The binder covers a patch of a flavin reductase-like domain-containing protein where a short, tyrosine-bearing helix lies beside loops rich in aromatic and charged side chains.

Target sequence: MPIGDKMKVDVEYLEFMWPMRHYLITCGDIAGESNIIALSFCMPVSKLPPLIACAIGRGSYSYKLITSTKEFVINVPTSGLKPEIYYCGLHSGHEVDKFKETGLTPKPARAVKAPIIDECVAHIECKLDHEIETGDKSLIIGEVIEAYADEVIVKRERKVEYAKGDFPRKVYGTRFKTS

The starting design is a three-helix minibinder of 69 residues: SVLAQLRELVAKVDQMPPEVDREIDLFFVQAAQTQDEETARIGGPEAFDRFAQRVLNEMIAEYDYHKRQ

Here is the predicted structure of the unmutated complex.
């Protein structure tokens, strides 16, 4: 007697797209106004030219800075920066200076005016190629113009745990609550 | 501060099975996507601070649930 062998239940869709890597996006001008946002919705969308798509809310401070300067940096944090990632994802640069509040260290980038985050192990500098409106957000398409990482990581002289969710396990389709 | 509370939470979660980290991290990503809608609902000069504190409280509650398991 087969019981519940193949039942489909309602789920939150992101539960099944997890894990995703966290990035810290910097924008603006290191000599002026700048901001940090936490973002997981980043993906490469072209190899030639090298393009990366980032979904960013059109009402955000970072959207304003990116569309003004036409530049941004994708910083790759390790798992040790999770508190700072969460902080940046839950606060607005309209109201706080995220470098000051987190203690993250801004440094000059190679080719863009936006800062890099010195504590991150890799940096991908982008110029805005175009944007596509997608509901309440825009898909910000950036062309990669510089990409570099800590020498010890590249040479595999140090192991690194990236900021991401754990690996996929059995699905708990009823544990997430919407509120 | 919210950052200090986040540091404490992450430190506690790091001592739990990896499943707990996954669940809290997924909750964070989903909650962060609601920022524009929820800050508009809250309104006023402190909407973002109140949103951040609410999400943090919910993340702590999720940790507490898993700790009891």
């Amino acid at each position: 007697m087969p019981i519940g062998d193949k039942m489909k239940v309602d789920v939150e869709y992101l539960e099944f797209m997890w894990p995703m890597r966290h990035y810290l996006i910097t924008c603006g001008d290191i000599a002026g106004e700048s901001n940090i946002i936490a973002l997981s919705f980043c993906m490469p969308v072209s190899k030639l030219p090298p393009l990366i798509a980032c979904a960013i809310g059109r009402g955000s401070y970072s959207y304003k800075l990116i569309t003004s300067t036409k530049e941004f940096v994708i910083n790759v944090p390790t798992s040790g920066l999770k508190p700072e990632i969460y902080y940046c994802g839950l606060h607005s640069g309209h109201e706080v200076d995220k470098f000051k509040e987190t203690g993250l260290t801004p440094k000059p980038a190679r080719a863009v005016k936006a800062p890099i985050i010195d504590e991150c192990v890799a940096h991908i500098e982008c110029k805005l190629d175009h944007e596509i409106e997608t509901g309440d957000k825009s898909l910000i398409i950036g062309e990669v113009i510089e990409a570099y990482a800590d020498e010890v990581i590249v040479k595999r002289e140090r192991k690194v745990e990236y900021a991401k969710g754990d690996f996929p396990r059995k699905v708990y389709g009823t544990r997430f609550k919407t509120s | 501060s919210v950052l200090a509370q986040l540091r404490e939470l992450v430190a506690k979660v790091d001592q739990m099975p990896p499943e707990v980290d996954r669940e809290i991290d997924l909750f964070f990503v989903q909650a962060a996507q609601t920022q524009d809608e929820e800050t508009a609902r809250i309104g006023g000069p402190e909407a973002f601070d109140r949103f951040a504190q609410r999400v943090l409280n919910e993340m702590i509650a999720e940790y507490d649930y898993h700790k009891r398991q």

Every structure and binding outcome here is computed rather than measured. Each mutant is made from the current lead, the best design so far, and compared with it.

## Mutant 1

Leu6 to Phe, Asp25 to Pro and Ala52 to Ile together give worse predicted binding than the starting design, which stays the lead. The mutant cannot be placed reliably. Binder Asp25 hydrogen-bonds to target Trp18, His22 and Tyr86; proline cannot, and may also distort helix 2, though its effect is not isolated.

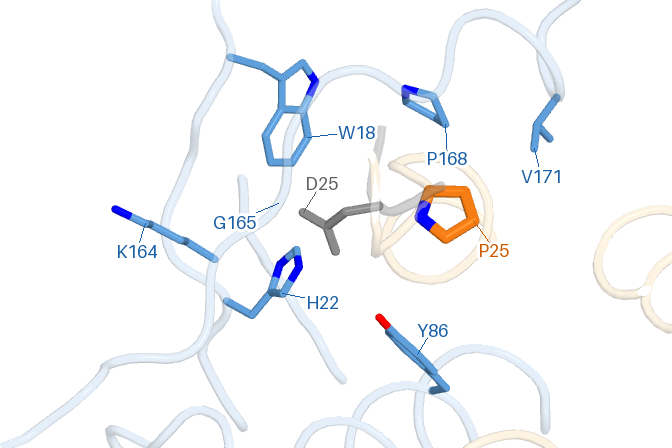
Asp25 to Pro near target Trp18, His22 and Tyr86, with the old side chain gray, the new one orange and target residues blue. Each close-up shows one of several predicted models, with close polar atoms joined by dashes; the description keeps to bonds found in a majority of the models.

## Mutant 2

With Leu6 to Phe, Leu26 to Phe and Phe27 to Leu in place, the binder is predicted to far outperform the current lead. In helix 1, Phe6 keeps target Pro83, Tyr86 and Tyr87 and adds Leu90. In helix 2, Phe26 keeps target Trp18 and trades Leu14 and Glu15 for Phe167, Pro168 and Arg175. Position 27 makes no lasting contact either way, so the larger rings at 6 and 26 plausibly explain the gain. All three mutations carry forward.

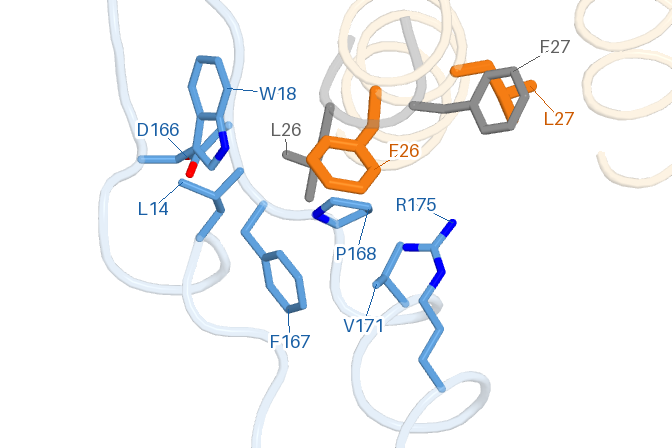
Leu26 to Phe and Phe27 to Leu, with target Trp18, Phe167, Pro168 and Arg175.

## Mutant 3

In the Val10 to Thr, Glu62 to Ile mutant, modelled recognition of the target is better. Thr10 stays against target Pro83 and Tyr86 but leaves Lys82, while position 62 has no consistent partner before or after. Binder Ile24 gains target Tyr86, yet the contacts offer no clear explanation. Both mutations are kept.

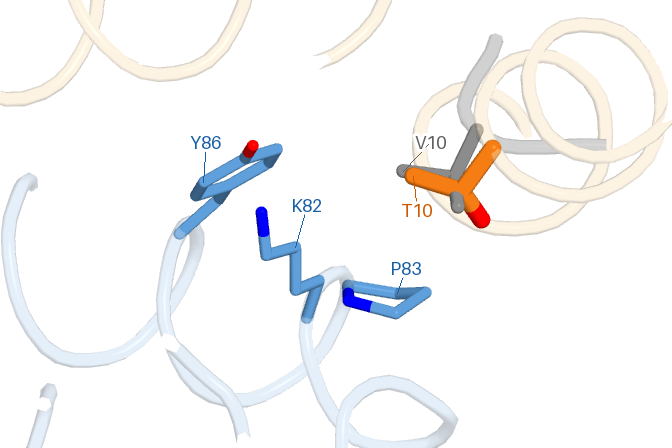
Val10 to Thr beside target Lys82, Pro83 and Tyr86.

## Mutant 4

For Gly44 to Leu and Pro45 to Leu, the predicted consequence is a large loss of binding. The original residues lie near target Glu95, in the loop before helix 3, and the mutant has no dependable bound position. Glycine and proline may support a turn that leucines adopt poorly.

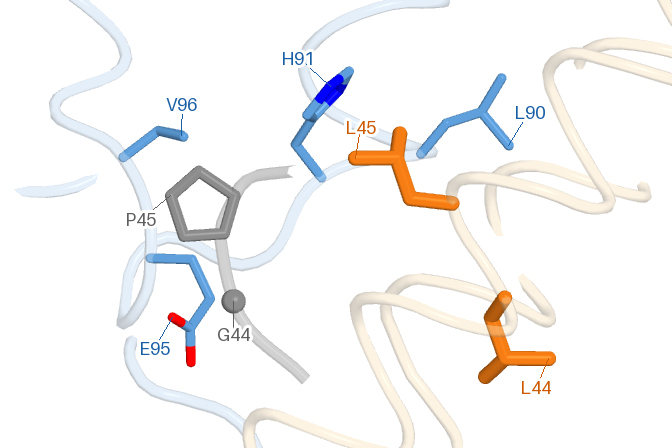
Gly44 to Leu and Pro45 to Leu, overlaid on the current lead's pose near target His91 and Glu95.

## Mutant 5

Judged against the current lead, Gly44 to Ala with Glu58 to Ser diminishes predicted binding. Binder Gly44 only grazes target Glu95, as binder Glu58 does target Phe176, and neither replacement holds a contact. Such faint contacts explain little; the cost may lie in loop shape or helix stability.

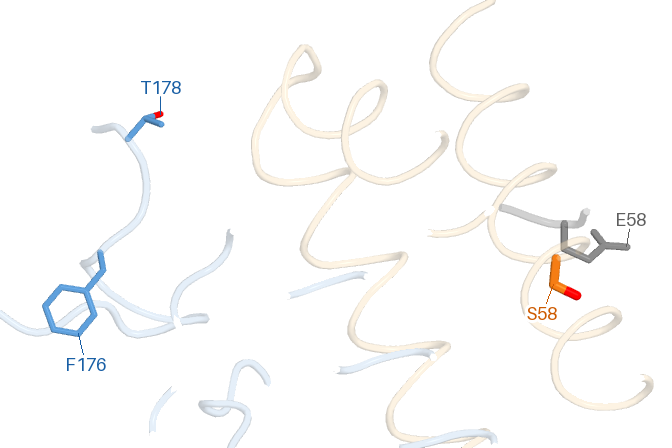
Glu58 to Ser near target Phe176 and Thr178.

## Mutant 6

The mutant carrying Leu3 to Ser and Ile62 to Trp is expected to be a much weaker binder, and no trustworthy complex emerges. Binder Leu3 rests on target Pro83, Tyr87 and Thr102, a surface that small, polar serine probably covers poorly. The bulky tryptophan may also contribute.

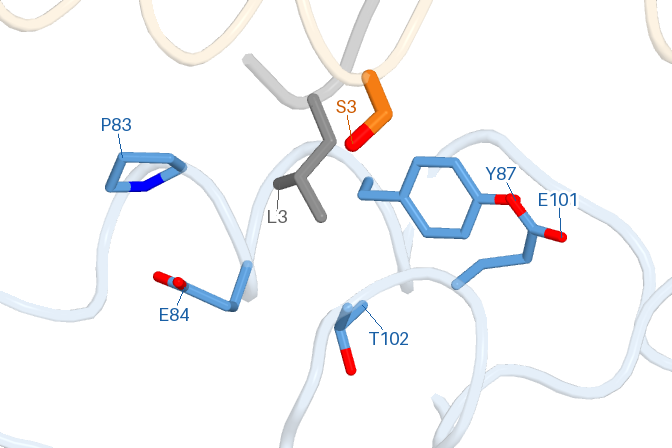
Leu3 to Ser beside target Pro83, Tyr87 and Thr102.

## Mutant 7

Leu3 to Phe, Asp21 to Ile and Phe28 to Ile give far worse computed binding, with no reliable placement. Isoleucine cannot keep binder Asp21's salt bridge to target Lys82. Binder Phe28 nestles among target His22, Ile85, Tyr86, Gly89 and Leu90, where a branched side chain may fit badly. Any of the three mutations could be responsible.

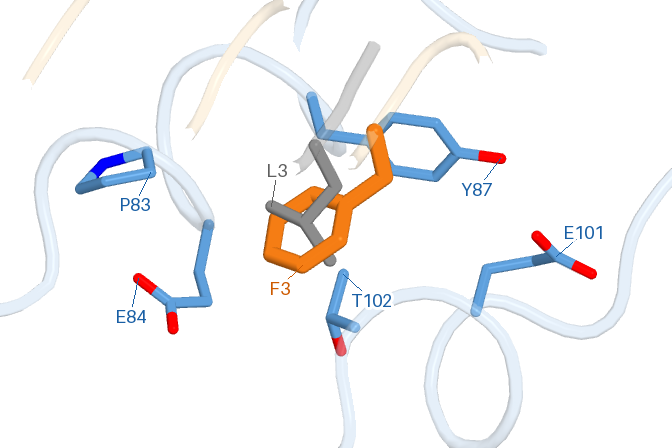
Leu3 to Phe near target Pro83, Tyr87 and Thr102.

## Mutant 8

With Phe28 to Met and Ala31 to Val, the binder is predicted to fall far short of the current lead. Met28 retains target Tyr86, Gly89 and Leu90 but loses His22 and Ile85. Val31 meets target Phe176, and the binder shifts position. Flexible methionine may fill the site less well than a flat ring.

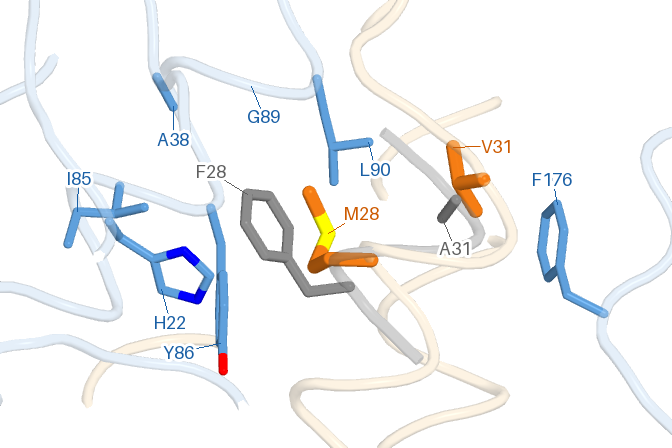
Phe28 to Met and Ala31 to Val, with target His22, Tyr86, Leu90 and Phe176.

## Mutant 9

In the mutant combining Phe6 to Asn, Arg22 to Lys and Phe28 to Leu, predicted recognition is far poorer. Its bound position is uncertain, but removing both rings that lie against target Tyr86 and Leu90 is a likely cause.

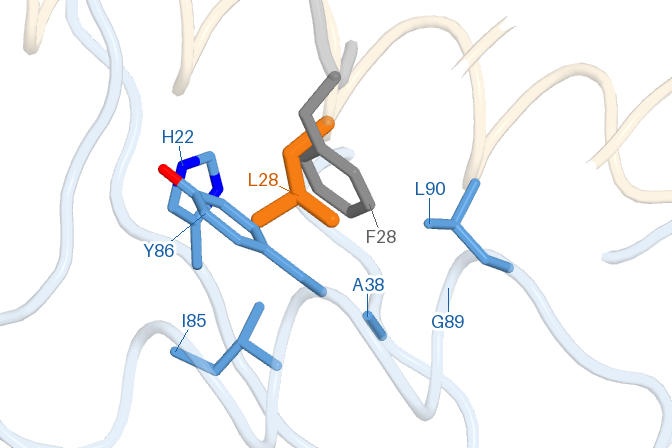
Phe28 to Leu among target His22, Tyr86 and Leu90.

## Mutant 10

The modelled consequence of Ala32 to Asn, Gly44 to Glu and Glu58 to Tyr is a loss of binding. Asn32 adds a hydrogen bond to the backbone of target Gly89, while positions 44 and 58 lose their glancing contacts. Both also change in mutant 5, so either may matter beyond direct contact.

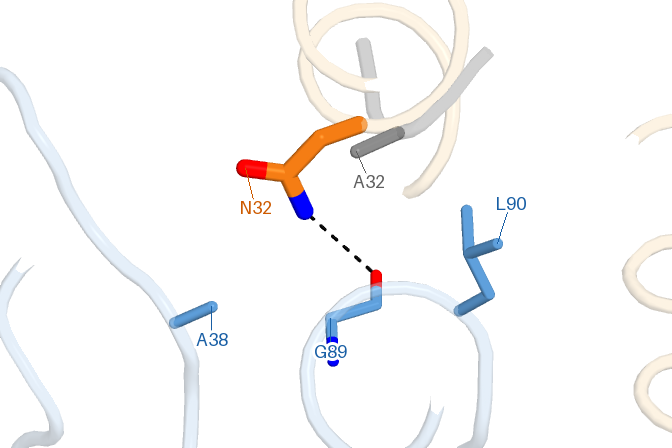
Ala32 to Asn beside target Ala38, Gly89 and Leu90.

## Mutant 11

Relative to the current lead, Arg22 to Ala with Phe28 to Arg reduces predicted binding. Ala22 still touches target Asp166 and Pro168. Arg28 hydrogen-bonds to target His22 but gives up Ile85 and Gly89, and binder Phe6 loses target Leu90. The polar bond apparently does not repay the lost packing.

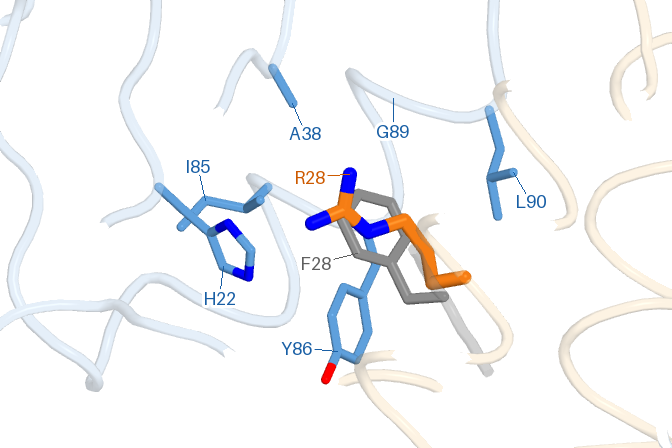
Phe28 to Arg among target His22, Ile85, Tyr86 and Leu90.

## Mutant 12

Arg7 to Phe, Arg22 to Lys and Ile24 to Tyr make a much weaker predicted binder, with no well-defined complex. Binder Arg7 forms a salt bridge with target Glu84 and a hydrogen bond to the backbone of target Thr102; phenylalanine can supply neither. Tyr24 might also crowd target Tyr86.

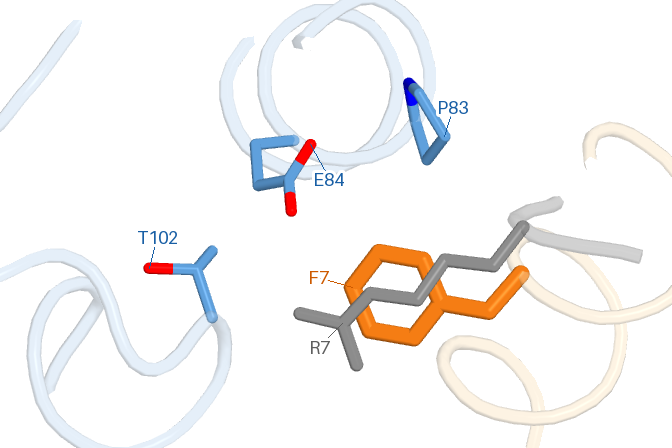
Arg7 to Phe near target Pro83, Glu84 and Thr102.

## Mutant 13

With Leu3 to Gly and Gln33 to Phe, computed binding is far worse. Gly3 loses target Pro83 and Thr102 and only brushes Tyr87, and binder Arg7 loses its bond to target Thr102. Phe33 gains packing against target Phe41 and Lys137, seemingly too little to offset a looser helix 1.

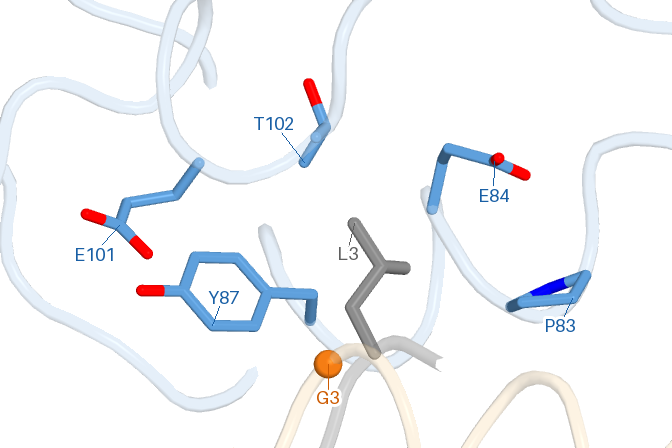
Leu3 to Gly beside target Pro83, Tyr87 and Thr102.

## Mutant 14

With Phe48 to Ser and Tyr65 to Leu, the binder is predicted to outperform the current lead. Near the start of helix 3, Phe48 merely leans on target His91, Ser92 and Glu95. Ser48 hydrogen-bonds to Glu95 and the Ser92 backbone, and the backbone of binder Ala47 also bonds to Glu95. A small hydroxyl side chain probably suits this polar loop, though Leu65, just reaching target Tyr172, may contribute. Both mutations carry forward.

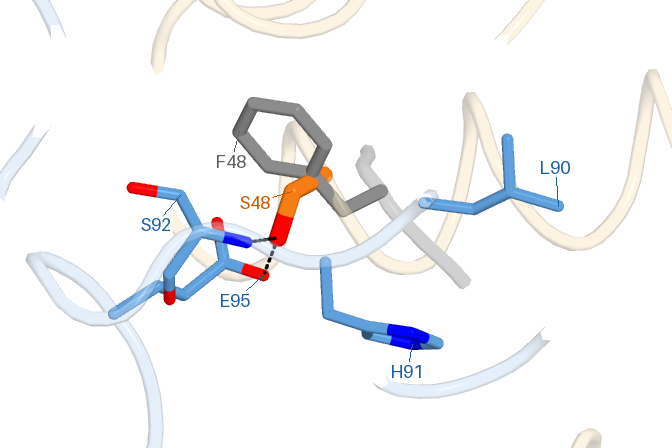
Phe48 to Ser beside target His91, Ser92 and Glu95.

## Mutant 15

In the Phe6 to Lys, Asp21 to Asn and Ala47 to Leu mutant, modelled recognition is far poorer. Lys6 loses target Tyr87 and Leu90, neutral Asn21 forfeits the salt bridge to target Lys82, and Leu47 lacks the backbone bond to target Glu95. All three losses may count.

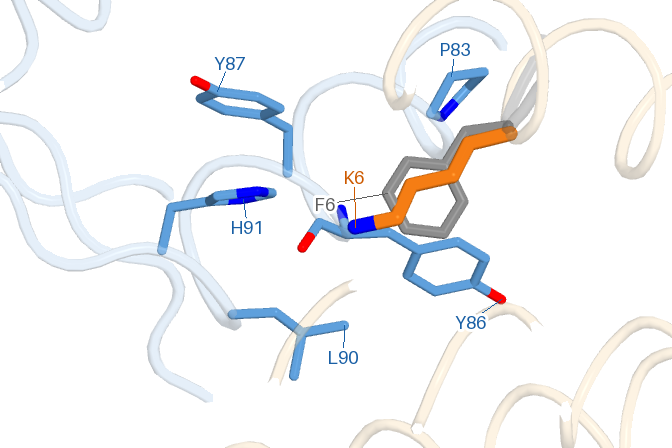
Phe6 to Lys near target Pro83, Tyr86, Tyr87 and Leu90.

## What the target wants

The best design is mutant 14, predicted to bind far better than the start. It carries Leu6 to Phe, Val10 to Thr, Leu26 to Phe, Phe27 to Leu, Phe48 to Ser, Glu62 to Ile and Tyr65 to Leu.

Final sequence: SVLAQFRELTAKVDQMPPEVDREIDFLFVQAAQTQDEETARIGGPEASDRFAQRVLNEMIAIYDLHKRQ

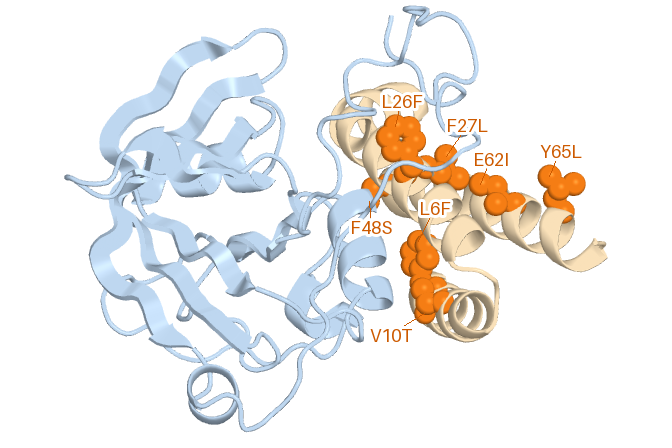
The final complex, with the target pale blue, the binder pale orange and side chains that differ from the start as orange spheres.

The predictions favor hydrophobic cover of the target helix from Pro83 to Leu90, supplied by binder Leu3, Phe6 and Phe28, and a ring at binder position 26 against target Trp18, Phe167 and Pro168. Around this core they favor matched polar partners: binder Arg7 for target Glu84, binder Asp21 and Asp25 for target Lys82, and binder Ser48 for target Ser92 and Glu95.

Because the mutations come in groups, each single-position preference is an inference. With that caution, the predictions argue against shrinking binder Leu3, making position 6 polar, replacing Phe28, removing the salt bridges, putting proline in helix 2 or altering the loop at Gly44 and Pro45.